# Nanobody recognition of the archaeal DNA/RNA-binding protein Alba

Target sequence, Alba: MQETKKNTENRVRKPMDENVIYVGIKPFTNYVMALITMIARKKKEIKVIARGKFISKAVDIVEVAKNRFSSEENRIEIINIKTDSEKFIQRGENGREREITVSVIEITVKKKNE

Starting nanobody, numbered sequentially along the chain: EVQLVESGGGLVQAGDSLRLSCTASGRTFSDYLGAWFRQAPGKEREFVSVINSDDGNTDYADSVRGRFSISADSAKNTVYLQMNSLKPEDTAVYYCAVLGFGYDPSTGRLHALDHWGQGTQVTVSS

Predicted structure:
């Protein structure tokens, strides 16, 4: 495991984290709820970020929010999609290490006309 | 299959309150959002309020924030919308919705299982 022993500083998240959703194992509805809440309250861009198997989930979250919760006055739009690759070391059950490459997506959304 | 029945609509005067109820019959989902939408004559349907049935988190459209309150009683399979300080511009047909999702992370498939009520009229006169 490549996690640092302990984050030596229990710091408040950077301002960018307030406008970012990292997609993982939580229920699908939790991510949809988080996105529509942030868009409704924020006048800034919201980034939805996912890795590997969660990439399709991230796309689905954004599309559900856009298609179910948009209106003429509150239209949600995708303004950018960025992809990337990340490498990290994964330690197996018997202590063997291997390099893993995973795909990353970053979907940027905002409320139209803001 | 889930059926949703709204009740509590009616004719009221500006400043009045109403409480809408939406009761689900049939199976409910463990992963769903309870929501209210409304449609005024000549306009698109618009989002009003949403509640995540799992953790109770809520949100509201800006036009109703501070005046409307959504809640749920999972034992009764019922979602409520308390509408206070009603204005003529709140006049609309109010629709209850259950937005259910079956997401399979192994295949990436999303099954969206939306259910909608038939609507209840709210009319606010000045």
């Amino acid at each position: 495991m490549q996690e640092t022993k302990k984050n030596t500083e229990n710091r408040v998240r950077k301002p960018m984290d307030e406008n970012v959703i990292y997609v993982g194992i939580k229920p699908f509805t939790n991510y949809v709820m988080a996105l529509i809440t942030m868009i409704a309250r924020k006048k800034k861009e919201i980034k939805v970020i996912a890795r590997g198997k969660f990439i399709s989930k991230a796309v689905d979250i954004v599309e559900v929010a856009k298609n179910r919760f948009s209106s003429e006055e509150n239209r949600i739009e995708i303004i950018n999609i960025k992809t990337d690759s990340e490498k990290f070391i994964q330690r197996g059950e018997n202590g063997r290490e291997r390099e893993i490459t995973v795909s990353v997506i970053e979907i940027t959304v905002k409320k139209k006309n803001e | 299959e889930v059926q949703l029945v709204e009740s509590g609509g009616g004719l009221v005067q500006a400043g009045d309150s109403l409480r809408l109820s939406c009761t689900a019959s049939g199976r409910t989902f463990s992963d769903y959002l309870g929501a209210w939408f409304r449609q005024a004559p000549g306009k698109e349907r618009e989002f009003v309020s949403v509640i995540n049935s799992d953790d109770g988190n809520t949100d509201y459209a800006d036009s109703v924030r501070g005046r409307f309150s959504i809640s749920a009683d999972s034992a009764k399979n019922t979602v409520y919308l308390q509408m206070n300080s009603l204005k003529p511009e709140d006049t609309a047909v109010y629709y209850c919705a259950v937005l259910g999702f079956g997401y399979d992370p192994s295949t990436g498939r999303l099954h969206a299982l939306d259910h909608w009520g038939q609507g209840t009229q709210v009319t606010v006169s000045s």

All structures and effects described here are computed, and none rests on a binding measurement.

1. For A112I, the prediction is that binding stays about level. Ala112, in the binder's CDR3, only grazes the target's Arg68, whereas isoleucine packs against it. The added contact brings no evident benefit, and the starting design remains the current lead.

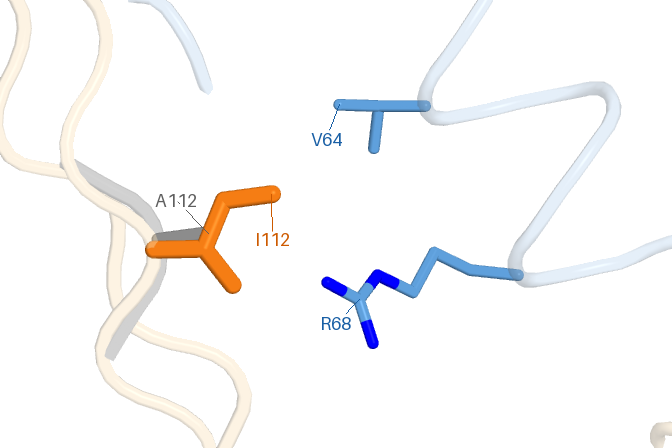
A112I beside the target's Val64 and Arg68, with the old side chain gray, the new one orange and target residues blue. The close-ups each come from a single predicted structure, whose polar contacts are dashed; the text goes by what most predictions agree on, which may be fewer bonds.

2. With V50A, binding is expected to fall far below that of the current lead. Val50, in the binder's CDR2, packs against Met33 on a target helix, and the alanine candidate has no reliable binding orientation. Removing two methyl groups probably leaves this hydrophobic contact underfilled. Valine stays.

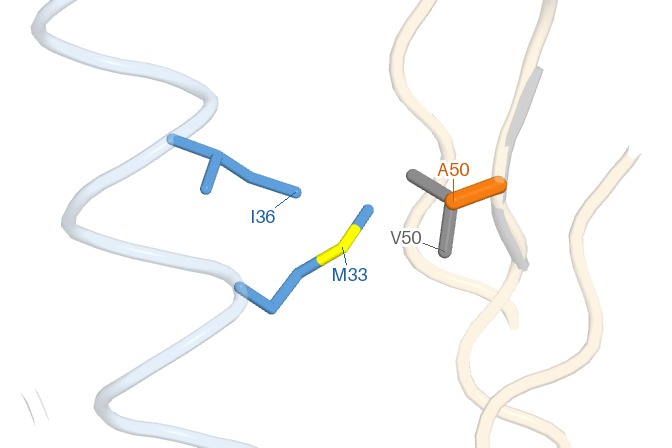
V50A, laid onto the earlier design's pose, near the target's Met33 and Ile36.

3. Against the target, V50F is predicted to perform far worse than the current lead. A large ring replaces the valine that meets the target's Met33, and no dependable complex emerges. Since shrinking and enlarging are both rejected, the site appears to select for size as well as hydrophobicity.

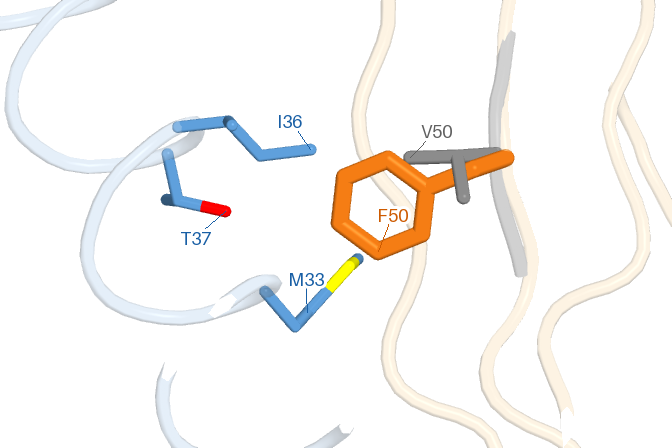
V50F, laid onto the earlier design's pose, with the target's Met33, Ile36 and Thr37.

4. According to the structural model, L99G/A112V greatly decreases binding. In the lead's CDR3, Leu99 packs against the target's Phe69 and Ala112 brushes Arg68; the candidate cannot be placed with confidence. Glycine removes a hydrophobic side chain and may loosen the loop, but its effect cannot be separated from the valine's. Neither is kept.

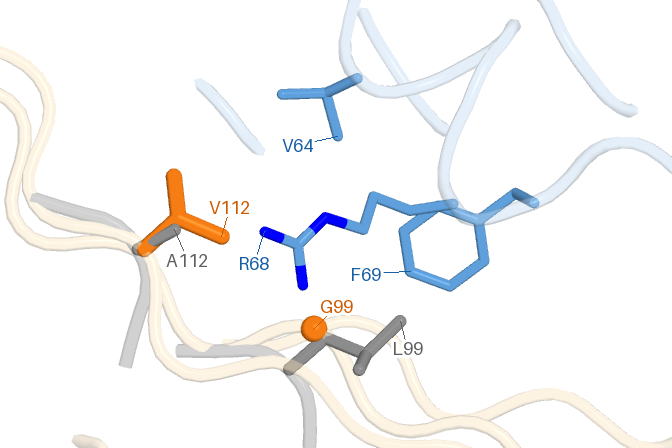
L99G/A112V with the target's Val64, Arg68 and Phe69.

5. With T58W/Y103A, predicted affinity is greatly diminished. The binder's Thr58, in CDR2, scarcely reaches the target's Met33. Tyr103, in CDR3, packs against the target's Phe28 and Lys57 and hydrogen-bonds to Ser56 and the Lys57 backbone. The candidate's placement is uncertain. Losing so well connected a tyrosine is a plausible cause, although the bulky tryptophan may contribute. Both mutations are dropped.

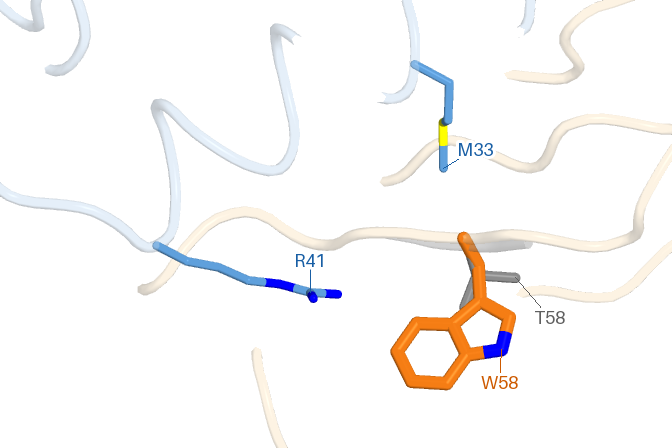
T58W, laid onto the earlier design's pose, near the target's Met33 and Arg41.

6. Carrying L33F/G108S, the binder is predicted to interact far more weakly than the current lead. Its Leu33, in CDR1, rests against the target's Thr29, while Gly108, in CDR3, lies at the fringe of Ser56 and Asp60. The candidate finds no convincing orientation. Both mutations add volume near the target, so either could cause crowding, and the lead stands.

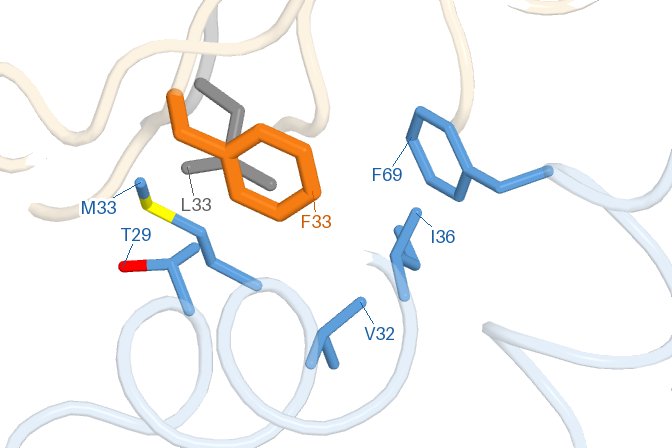
L33F with the target's Thr29, Val32, Met33, Ile36 and Phe69.

7. The prediction for L33Q is that binding drops steeply. Glutamine puts a polar amide where the binder's leucine packs against the target's Thr29, and the complex becomes poorly defined. The largely nonpolar surroundings probably offer too little to repay stripping water from an amide. Leucine is retained.

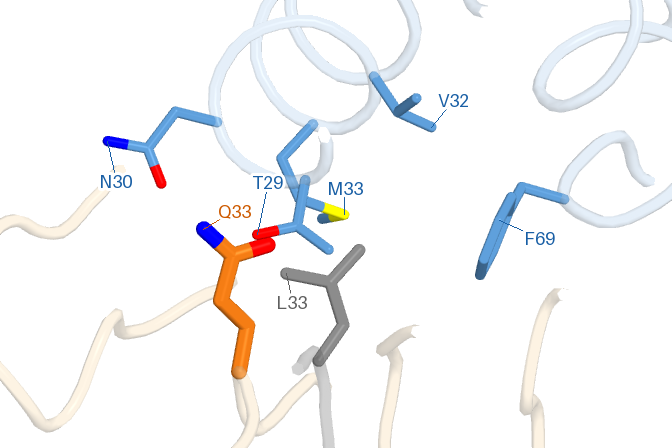
L33Q among the target's Thr29, Asn30, Val32, Met33 and Phe69.

8. With L99W, binding is expected to decrease sharply relative to the current lead. The binder's Leu99 packs against the target's Phe69, but the tryptophan candidate has no trustworthy placement. The fused rings of tryptophan may be too broad for the available space. The mutation is set aside.

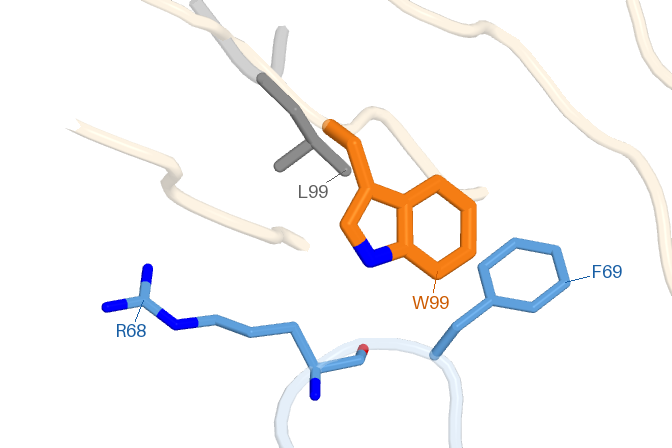
L99W next to the target's Arg68 and Phe69.

9. Against the target, P105D is predicted to perform better than the current lead. Pro105, in CDR3, has no lasting target contact, whereas aspartate forms a salt bridge with the target's Lys57. The binder's Asp54 also gains a hydrogen bond to Asn30, and its Tyr103 now packs against Asp60. Charge pairing beside the tyrosine probably helps secure the loop. This candidate becomes the current lead.

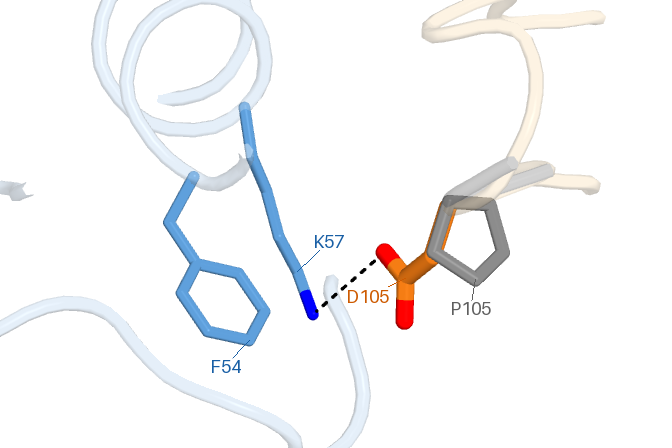
P105D with the target's Phe54 and Lys57.

10. According to the structural model, Y103V greatly decreases binding. Valine keeps none of the tyrosine's packing on the target's Phe28, Lys57 and Asp60, nor its hydrogen bonds to Ser56 and the Lys57 backbone. The binder also loses contacts from Asp54 to Asn30, Phe101 to Val64 and Asp105 to Lys57. This single mutation suggests that Tyr103 anchors the surrounding interface, and the tyrosine stays.

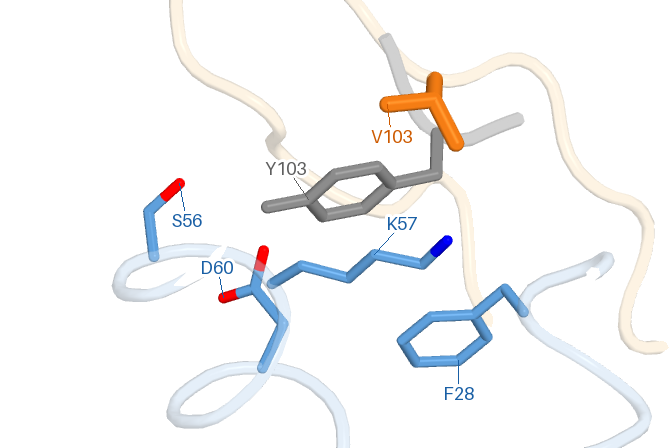
Y103V facing the target's Phe28, Ser56, Lys57 and Asp60.

11. With G108K, predicted affinity falls below that of the current lead. The binder's glycine skims the target's Ser56 and Asp60; lysine makes no persistent contact, and the binder shifts. Its Phe47 moves from the target's Phe69 to Ala40, its Leu33 gains Met33, and its Ala35 gains Phe69. Hydrogen bonds from Asp54 to the target's Asn30 and from Tyr103 to Ser56 disappear. The loop may need glycine's small size or backbone freedom, and Gly108 is kept.

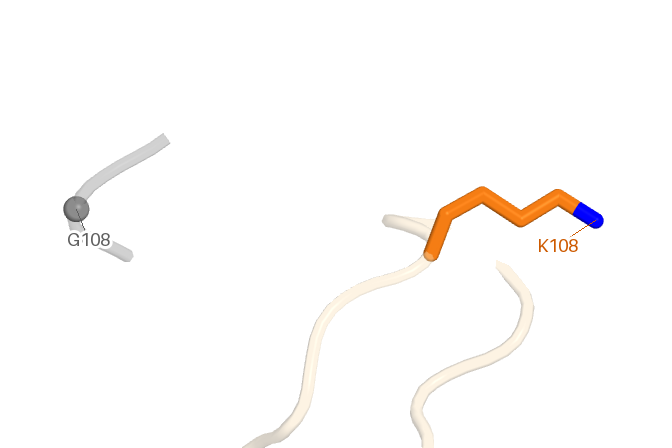
G108K, with the old binder laid onto the new pose and no target residue close enough to be drawn.

12. Carrying V50L, the binder forms a weaker predicted interaction than the current lead. Its Val50 contacts the target's Met33 and Phe69 in this lead, and leucine adds Ile36. However, the binder's framework Phe47 loses its packing on Phe69. The longer side chain seems to gain contact at a neighbor's expense, so valine remains.

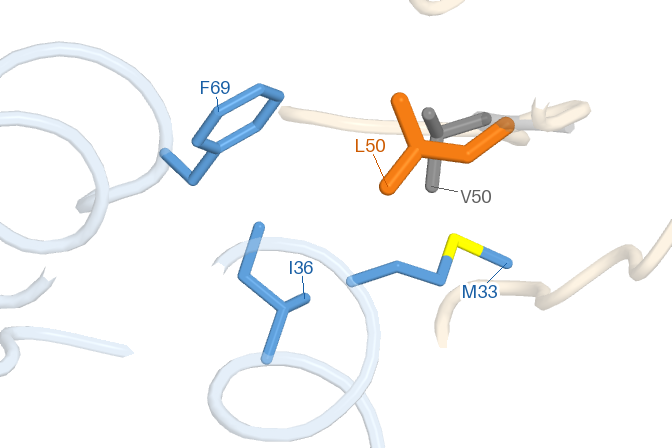
V50L against the target's Met33, Ile36 and Phe69.

13. For D31M, the prediction is a large fall in binding. Asp31, in CDR1 of the current lead, hydrogen-bonds to the target's Thr29, and the methionine candidate has no well-defined position on the target. A thioether is a poor substitute for a carboxylate as an acceptor, which may account for some of the loss. Aspartate is retained.

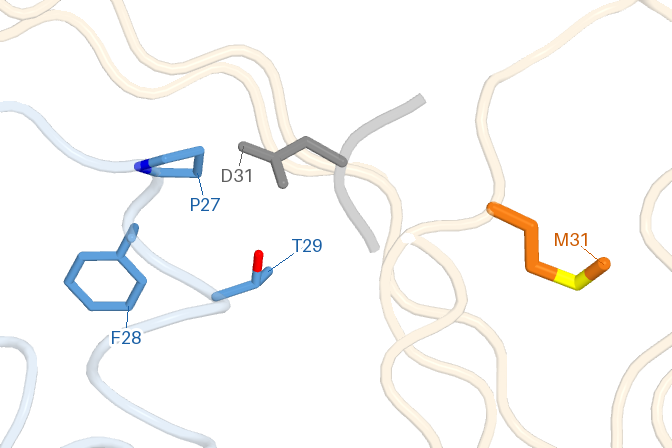
D31M, laid onto the earlier design's pose, near the target's Pro27, Phe28 and Thr29.

14. With L33W, binding is expected to decrease greatly. The binder's leucine packs against the target's Thr29 and Phe69; tryptophan keeps Thr29 but exchanges Phe69 for Met33. The hydrogen bond from the binder's Asp54 to Asn30 is also lost. Together with the glutamine result, this suggests a site suited to a medium-sized nonpolar side chain. The lead is unchanged.

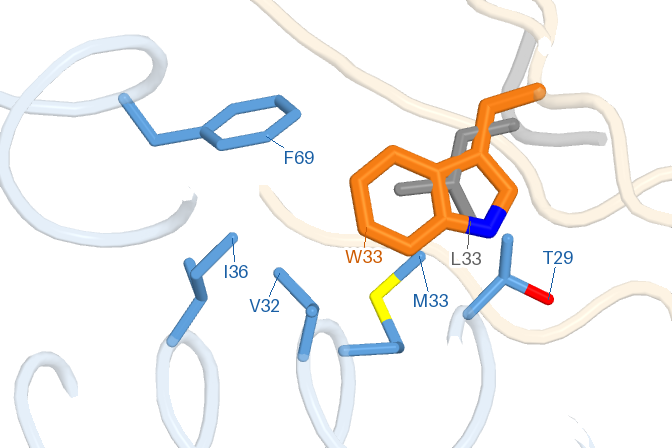
L33W among the target's Thr29, Val32, Met33, Ile36 and Phe69.

15. Against the target, D59M is predicted to perform about on par with the current lead. Asp59, in CDR2, packs against the target's Thr37, while methionine lies against Ile36 and Ala40 on the same helix. The binder's Leu33 also picks up the target's Met33. The exchange of contacts appears roughly even, and the mutation is not adopted.

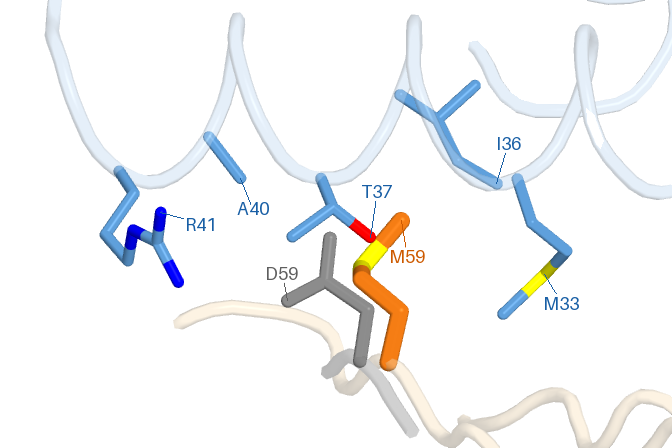
D59M alongside the target's Met33, Ile36, Thr37, Ala40 and Arg41.

16. According to the structural model, L99F increases binding. Phenylalanine preserves the leucine's contact with the target's Phe69 and adds packing on Arg68. A single flat ring can lie against both an aromatic neighbor and an arginine, apparently without the excess bulk of tryptophan. L99F joins P105D in the current lead.

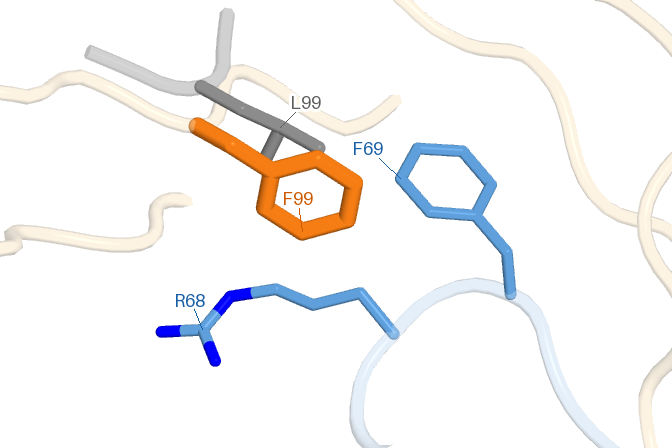
L99F beside the target's Arg68 and Phe69.

17. With V50M/F99D, predicted affinity is greatly diminished. The binder's Met50 keeps the target's Met33 but trades Phe69 for Ile36. Asp99 replaces ring packing on Arg68 and Phe69 with a salt bridge to Arg68. The binder's His115 backbone gains a hydrogen bond to Arg68, while its Phe47 loses Phe69. The polar gains probably cannot repay the lost packing around Phe69, although the mutations' separate shares are unknown. Neither is carried forward.

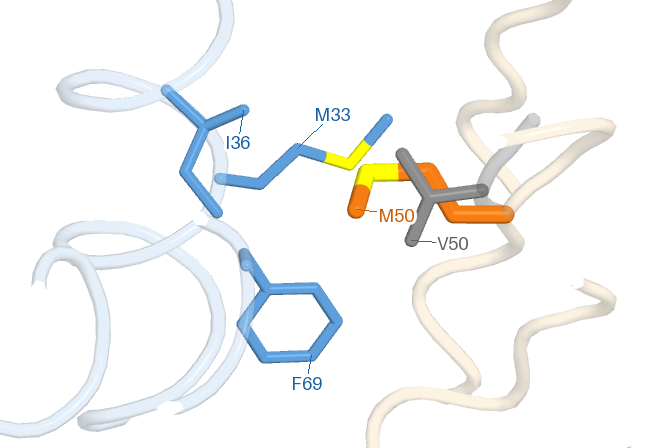
V50M with the target's Met33, Ile36 and Phe69.

18. Carrying D54N/G102K, the binder forms a stronger predicted interaction than the current lead. In CDR2, Asn54 keeps the aspartate's packing on the target's Pro27, but its hydrogen bond goes to Thr29 instead of Asn30. In CDR3, neither Gly102 nor Lys102 holds a target contact. The contacts do not clearly explain the gain, and neither mutation can be credited alone. Both enter the current lead.

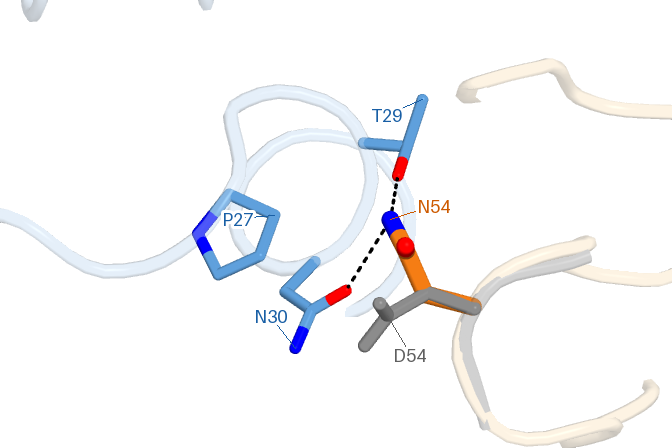
D54N near the target's Pro27, Thr29 and Asn30.

19. The prediction for N52F is that binding goes down. Asn52, in CDR2, hydrogen-bonds to the target's Thr29 and Asn30 and packs against Thr29 and Met33. Phenylalanine touches all three but forms neither bond, and the binder's Asn54 loses Pro27 and Thr29. A new hydrogen bond from the binder's Thr58 backbone to Arg41 and new packing of its Phe101 on Arg68 apparently fail to compensate. Asparagine stays.

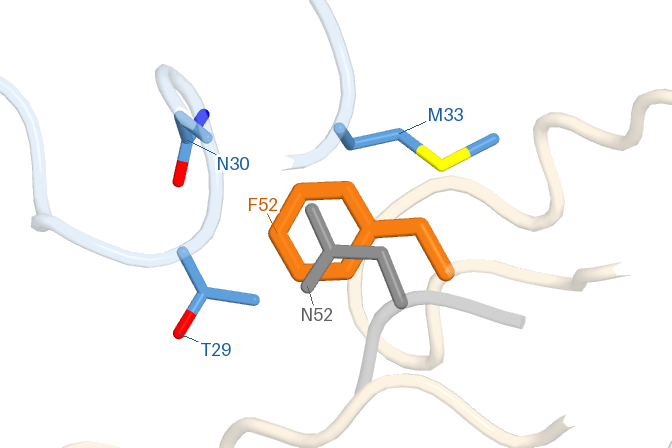
N52F with the target's Thr29, Asn30 and Met33.

The best design overall is candidate 18, which carries D54N/L99F/G102K/P105D. It is predicted to bind far better than the starting nanobody, with a confidently modelled interface.

Final sequence: EVQLVESGGGLVQAGDSLRLSCTASGRTFSDYLGAWFRQAPGKEREFVSVINSNDGNTDYADSVRGRFSISADSAKNTVYLQMNSLKPEDTAVYYCAVFGFKYDDSTGRLHALDHWGQGTQVTVSS

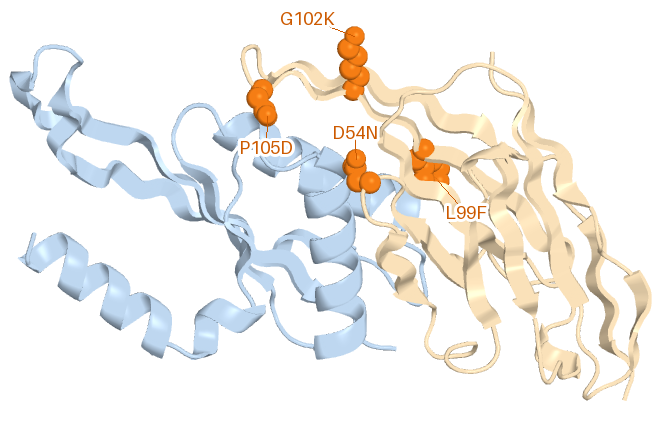
The whole final complex, with the target pale blue, the binder pale orange and side chains that differ from the start as orange spheres.

The predictions favor closely fitted nonpolar packing on Alba's helices. The target's Phe69 is surrounded by the binder's Leu33, Phe37, Phe47, Val50 and Phe99. Among the residues tried, position 33 suits leucine, position 50 suits valine against the target's Met33, and position 99 suits a single aromatic ring that also reaches Arg68.

Around the target's Phe28, the favored arrangement uses the binder's Phe101, Tyr103 and Leu110. Tyrosine at 103 supplies both ring packing and hydrogen bonds, with Asp105 nearby to pair with the target's Lys57. The binder's Asp114 likewise pairs with Arg68, although it was never varied. Near the target's Thr29 and Asn30, the predictions favor small hydrogen-bonding side chains: Asp31, Asn52 and, in combination with Lys102, Asn54. Positions 59 and 112 show some latitude.

The predictions argue against tryptophan at binder positions 33 and 99, glutamine at 33, resizing Val50, trimming Tyr103, lysine at 108, and hydrophobic replacements for Asp31 or Asn52. They favor added contacts that leave the packing on the target's Phe69 and the neighboring hydrogen bonds intact.